A lone arginine stands out among the aspartates, threonines, valines and alanines of this site on an HD domain-containing protein from Corynebacterium. The binder is a 123-residue nanobody, numbered sequentially along its chain, that meets the site through its CDR3 loop.

Target: MNTWLATAERVARAAHADQVDKAQEPYIHHPERVARITAGITPSEEARAAAWLHDVLEDTVVTSADLRDVGIPETVIEVVELLTRGETEDIDSYIKRLRGHPLARAVKVADLVDNSSPVRLDALPAADHERLRAKYHRMWALLLDTAPAF

Starting nanobody: QVQLQESGGGLVQAGDSLRLSCAASGRTSGIYMMGWFRQAPGKEREFVAASGSNTYYADSVKGRFTISRNNAKNTVYLQMNSLKPEDTAVYYCVATDLNLSRLYDRPQFYAYWGQGTQVTVSS

This is the structural model for those sequences.
Amino acid sequence: MNTWLATAERVARAAHADQVDKAQEPYIHHPERVARITAGITPSEEARAAAWLHDVLEDTVVTSADLRDVGIPETVIEVVELLTRGETEDIDSYIKRLRGHPLARAVKVADLVDNSSPVRLDALPAADHERLRAKYHRMWALLLDTAPAF
Amino acid sequence: QVQLQESGGGLVQAGDSLRLSCAASGRTSGIYMMGWFRQAPGKEREFVAASGSNTYYADSVKGRFTISRNNAKNTVYLQMNSLKPEDTAVYYCVATDLNLSRLYDRPQFYAYWGQGTQVTVSS
Repeated sequence: MNTWLATAERVARAAHADQVDKAQEPYIHHPERVARITAGITPSEEARAAAWLHDVLEDTVVTSADLRDVGIPETVIEVVELLTRGETEDIDSYIKRLRGHPLARAVKVADLVDNSSPVRLDALPAADHERLRAKYHRMWALLLDTAPAF
Repeated sequence: QVQLQESGGGLVQAGDSLRLSCAASGRTSGIYMMGWFRQAPGKEREFVAASGSNTYYADSVKGRFTISRNNAKNTVYLQMNSLKPEDTAVYYCVATDLNLSRLYDRPQFYAYWGQGTQVTVSS
């Protein structure tokens, strides 16, 4: 494991340290699983680091400048920025802009695999099941949509 | 692993000075920043000072406390002047292998913590 990949994991663990998911489990377990799934999709260490960090800009006080200061490569930071949805950005626009980057696409696939798992969905209140299934189904459709070049 | 050992705490009167020391041992080659947090009874841990690429101080101690390092000895010092009763706390030495240019006052970014040394300032 190279130095900045280990740093990405440590930063993610520190940044998410007090956070829980909707099932009241430590939030860090999600980036950890996403990093593991990403490693099964691509050999890229940049993609694995981005998987650890993929919610850091969205959900924590850590900024892109902080990531640079601790030594995260610009190639990784670019992927994390692509994976970070804007506050007013609709899902369609978000997925369409990230899916053109191979590493961002790989990490987003891993993210949806984890978010869509029956174990995670079944652990949530029933009111959330239908809404999240519809949301993830749309994200999948957009990620897999490869229109022919006509 | 890194172990941190504080020394120099004690009971002093308001206006006095005190110097804390903290020696790091173990795998110290990766330490980028060392510093101090404090915790008064019933309160949250509070940032005091840190030394890395730059030197950082909490507003409440600026001008009264000075942090310094001896990198050859892996030791950090906190010179505390003009002590006040509100400085009474357990003082914890901290260290990290991260360059914390903006996050230096966030305790979750310090991987290593000493056991603490009591400073008591009587009026």

Every structure and outcome here comes from computational prediction, with no assay behind it. Each mutant is compared with the parent sequence, meaning the best design so far. All edits are to the binder, in CDR3 unless stated.

Mutant 1 carries Asp97Ser, Leu98Pro and Phe109Leu. Asp97 forms a salt bridge with target Arg10, Leu98 rests on target Val70, and Phe109 covers target Ala14, Ala15 and Val62. The predicted effect is that binding gets much weaker. No reliable pose emerges. Lost charge, a proline-constrained backbone and a missing ring could each contribute.

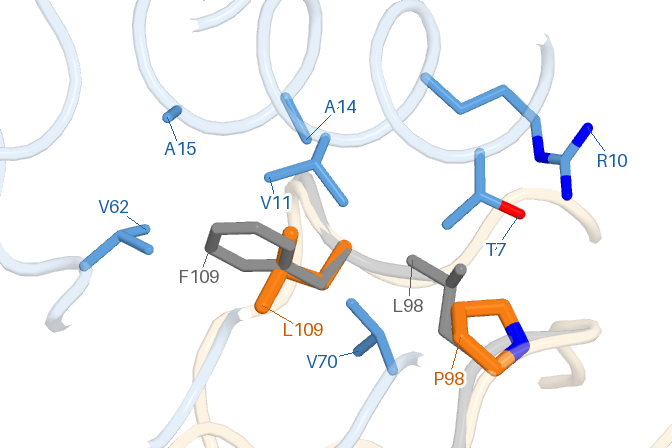
Phe109Leu and Leu98Pro overlaid on the parent pose near target Ala14, Val62 and Val70, with old side chains gray, new ones orange and target residues blue. The close-ups each come from a single predicted structure, whose polar contacts are dashed; the description keeps to bonds found in a majority of the models.

Mutant 2 pairs Arg102Asn with Phe109Trp. Arg102 bridges to target Asp66 and hydrogen-bonds to the target's Val61 backbone; Phe109 covers the alanine patch. Modelled engagement of the target wanes sharply. Asn102 hydrogen-bonds only to Asp66, Trp109 lies on target Val11 and Ala14, and the pose shifts, costing binder Ser101 and Leu103 their contacts. Either the lost charge or the larger ring may be responsible.

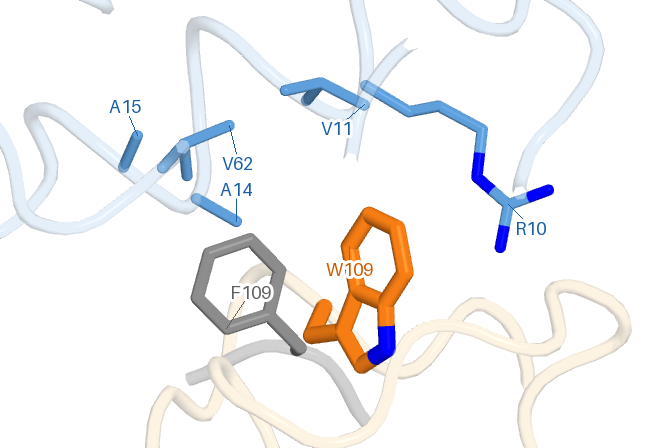
Phe109Trp with target Val11, Ala14, Ala15 and Val62.

Mutant 3 makes Arg102Tyr alone, replacing that same link to Asp66 and Val61. Grafting it onto the parent sequence greatly loosens the predicted grip. Tyr102 lies against target Val61, Val62 and Asp66, hydrogen-bonding to the last, but the pose shifts and Ser101 and Leu103 again disengage. A neutral ring apparently cannot replace arginine's salt bridge and backbone bond.

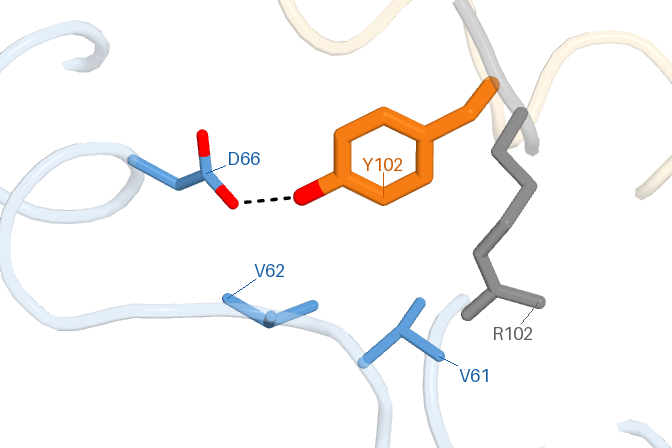
Arg102Tyr with target Val61, Val62 and Asp66, the parent overlaid on the mutant's pose.

Mutant 4 combines Leu98Arg, Leu103Phe and Phe109Met, at residues touching the target's Val70, Asp66 and alanine patch, respectively. Note: these edits are expected to weaken the complex severely. The binder cannot be placed with confidence. Arg98 might be repelled by target Arg10, though its share cannot be separated.

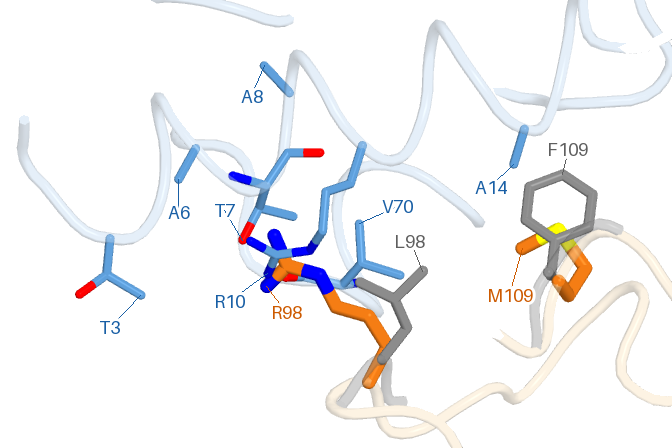
Leu98Arg and Phe109Met overlaid on the parent pose near target Arg10, Ala14 and Val70.

Mutant 5 has Leu98Phe, Leu103Gln and Gln108Leu. The old leucines touch target Val70 and Asp66, while Gln108 grazes target Ala14 and Ala17. The likely effect, as computed, is much weaker binding. Without a dependable pose, contacts cannot say which edit matters.

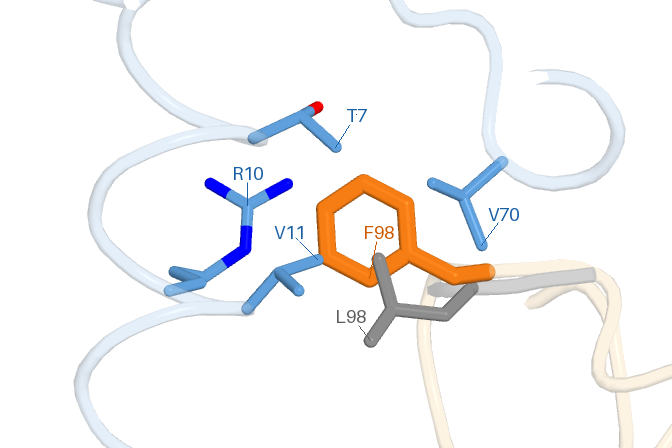
Leu98Phe overlaid on the parent pose near target Thr7, Arg10, Val11 and Val70.

Mutant 6 is Ser101Lys, at a serine that hydrogen-bonds to target Asp69. Predicted engagement intensifies. Lys101 lies against Asp69, and although no salt bridge appears, a positive charge probably suits this acidic stretch of helix. The edit joins the parent sequence.

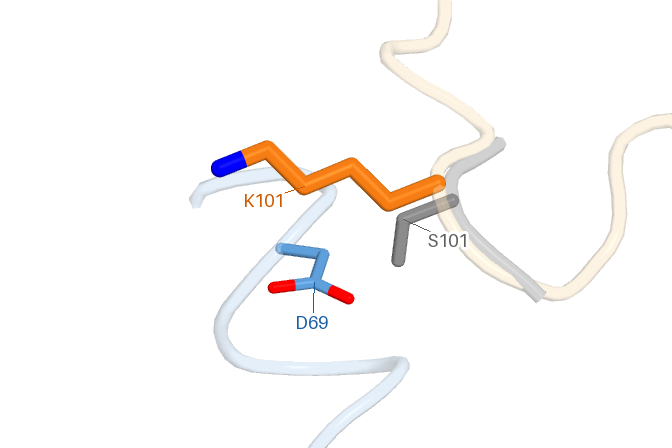
Ser101Lys beside target Asp69.

Mutant 7 makes Asp97Ser by itself, changing the salt-bridge partner of target Arg10. Adding it to the parent sequence loosens the modelled grip. Ser97 only brushes Arg10, and a new contact between binder Leu98 and target Val11 does not compensate. The charge pair seems to matter.

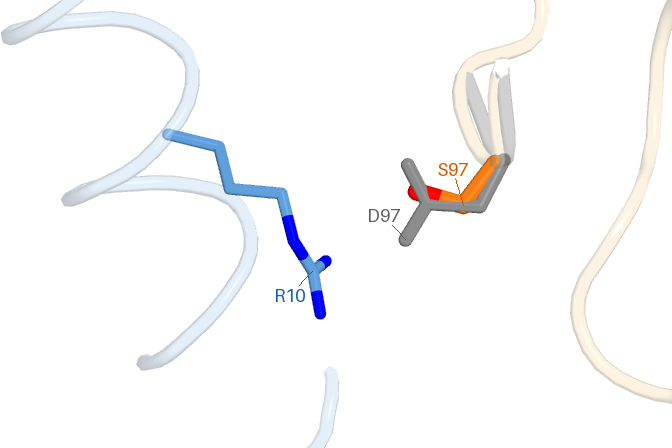
Asp97Ser beside target Arg10.

Mutant 8 is Leu98Lys, where leucine rests on target Val70. Note: this edit is expected to weaken the complex greatly. No trustworthy pose results. Lysine would bring a positive charge near the target's valines and Arg10, which plausibly favor a nonpolar neighbor.

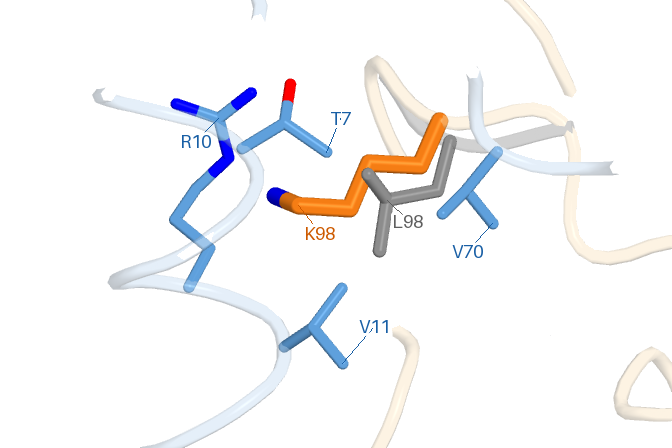
Leu98Lys overlaid on the parent pose near target Arg10, Val11 and Val70.

Mutant 9 carries Asn99Phe, Leu100Glu and Lys101Arg. Asn99 skims target Asp69 and Val70, Leu100 has no consistent partner, and Lys101 leans on Asp69. Binding is predicted to get far weaker. The placement is uncertain; added bulk or a new acid near the target's aspartates could be the cause.

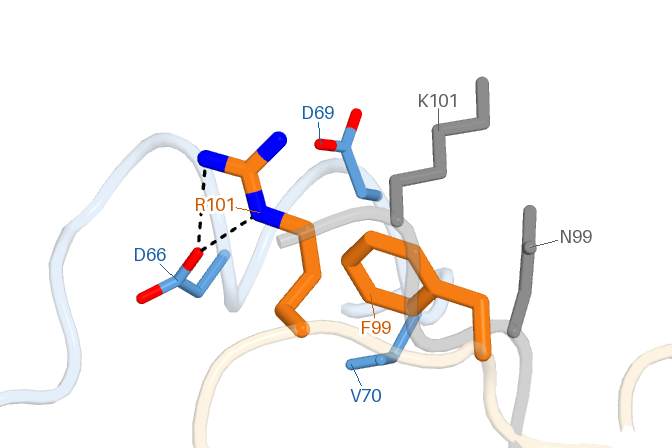
Asn99Phe and Lys101Arg with target Asp66, Asp69 and Val70.

Mutant 10 combines Gly30Ser in CDR1 with Leu100Ile and Arg106Tyr. Gly30 and Leu100 make no lasting target contact, and Arg106 only just reaches target Val61. Computed engagement intensifies. Tyr106 settles on Val61, Ile100 grazes target Val70, and Ser30 still lacks a partner. Elsewhere, Leu98 meets target Arg10 and Lys101 forms a salt bridge with target Asp69. A ring against valine is a plausible gain, but no edit is isolated. All three enter the parent sequence.

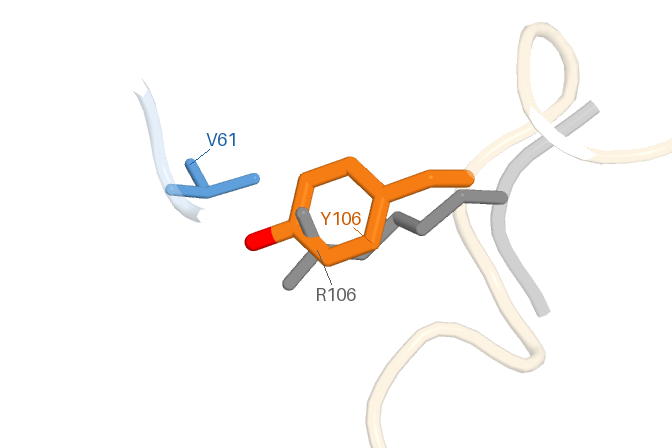
Arg106Tyr beside target Val61.

Mutant 11 is Tyr106Leu, replacing the ring on target Val61. Grafting it onto the parent sequence is predicted to loosen its grip drastically. No pose is convincing. Since leucine is hydrophobic too, tyrosine's reach or flat face may be what counts.

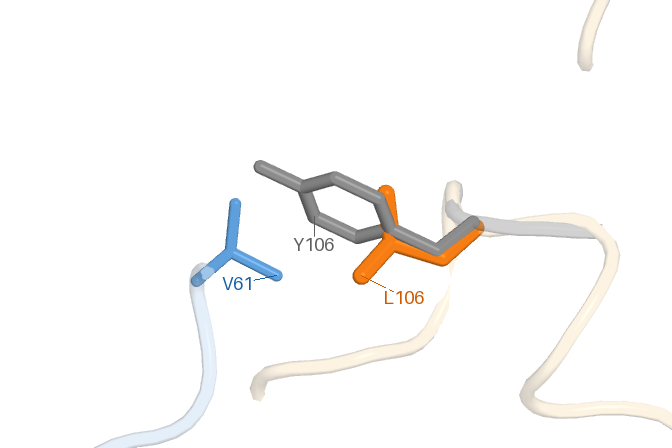
Tyr106Leu overlaid on the parent pose beside target Val61.

Mutant 12 has Asn99Asp, Lys101Ser and Arg102Ala. Asn99 now hydrogen-bonds to the target's Asp69 backbone, while Lys101 and Arg102 pair with target Asp69 and Asp66. Note: a far weaker complex is expected. The binder finds no clear placement, perhaps because it sheds two positive charges and adds a negative one opposite an acidic surface.

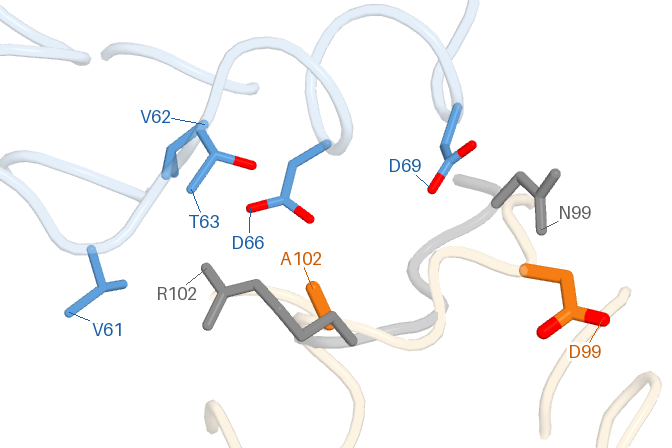
Arg102Ala and Asn99Asp overlaid on the parent pose near target Val61, Asp66 and Asp69.

Mutant 13 is Leu103Tyr, at the leucine lying against target Asp66. The predicted effect is that binding gets much weaker. There are no reliable contacts to explain it, though the larger ring may not fit.

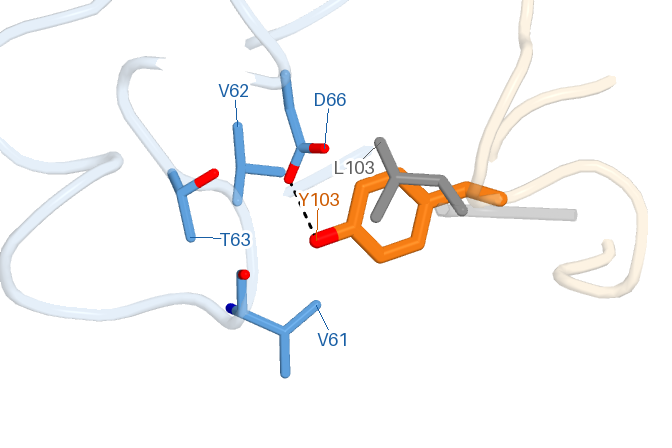
Leu103Tyr with target Val61, Val62, Thr63 and Asp66.

Mutant 14 carries Leu98Val, Lys101Asn and Arg102Pro. Leu98 touches target Arg10 and Val70, and the two basic residues hold target Asp69 and Asp66. Modelled engagement wanes steeply. The pose is unresolved. Neither salt bridge can survive these edits, and proline may also distort the loop.

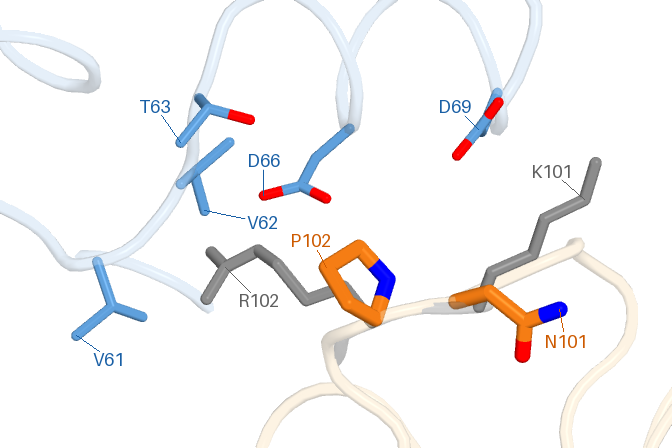
Arg102Pro and Lys101Asn overlaid on the parent pose near target Val61, Asp66 and Asp69.

Mutant 15 pairs Asn99Gln with Gln108Asn. Asn99 bonds to the target's Asp69 backbone, and Gln108 sits on target Ala14. Grafting both onto the parent sequence improves its predicted grip. Gln99 gives up the backbone bond, but Asn108 lies against target Ala14 and Ala17 and hydrogen-bonds to target Asp18, while Phe109 gains target Val11. The shorter amide at 108 may fit this edge better, though neither edit is tested alone. Both are kept.

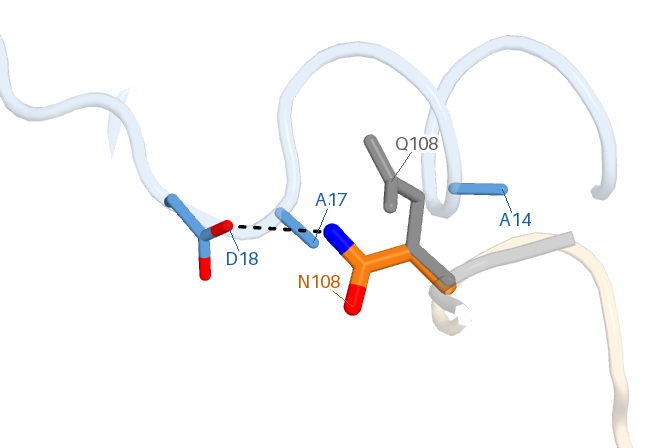
Gln108Asn with target Ala14, Ala17 and Asp18.

The best design overall is mutant 15, predicted to bind far better than the start, with a confidently modelled interface. It carries Gly30Ser, Asn99Gln, Leu100Ile, Ser101Lys, Arg106Tyr and Gln108Asn.

Final nanobody: QVQLQESGGGLVQAGDSLRLSCAASGRTSSIYMMGWFRQAPGKEREFVAASGSNTYYADSVKGRFTISRNNAKNTVYLQMNSLKPEDTAVYYCVATDLQIKRLYDYPNFYAYWGQGTQVTVSS

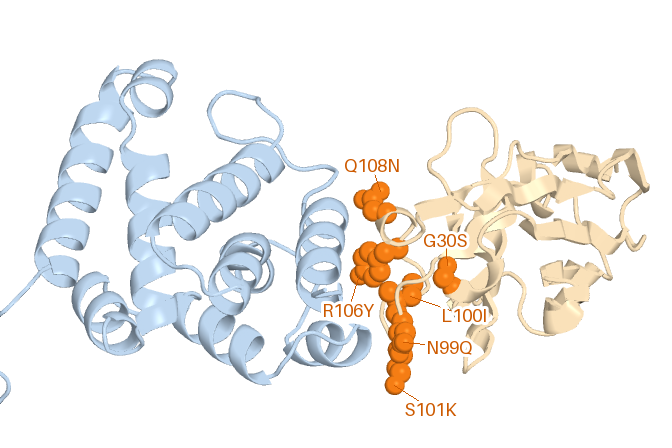
The final complex, target pale blue and binder pale orange, with side chains that differ from the start as orange spheres.

The predictions favor a CDR3 that matches the site's charges: aspartate at 97 for target Arg10, lysine at 101 for target Asp69, and arginine at 102 for target Asp66 and the Val61 backbone. Around these they favor leucines at 98 and 103 against target Arg10 and Asp66, tyrosine at 106 on target Val61, and phenylalanine at 109 over target Val11, Ala14, Ala15 and Val62. Asparagine at 108 adds a hydrogen bond to target Asp18, though the evidence at 108 and 109 comes only from combined edits.

They disfavor removing the charge at 97 or 102, putting a positive charge at 98, placing an aromatic ring at 103, and trading the ring at 106 for leucine.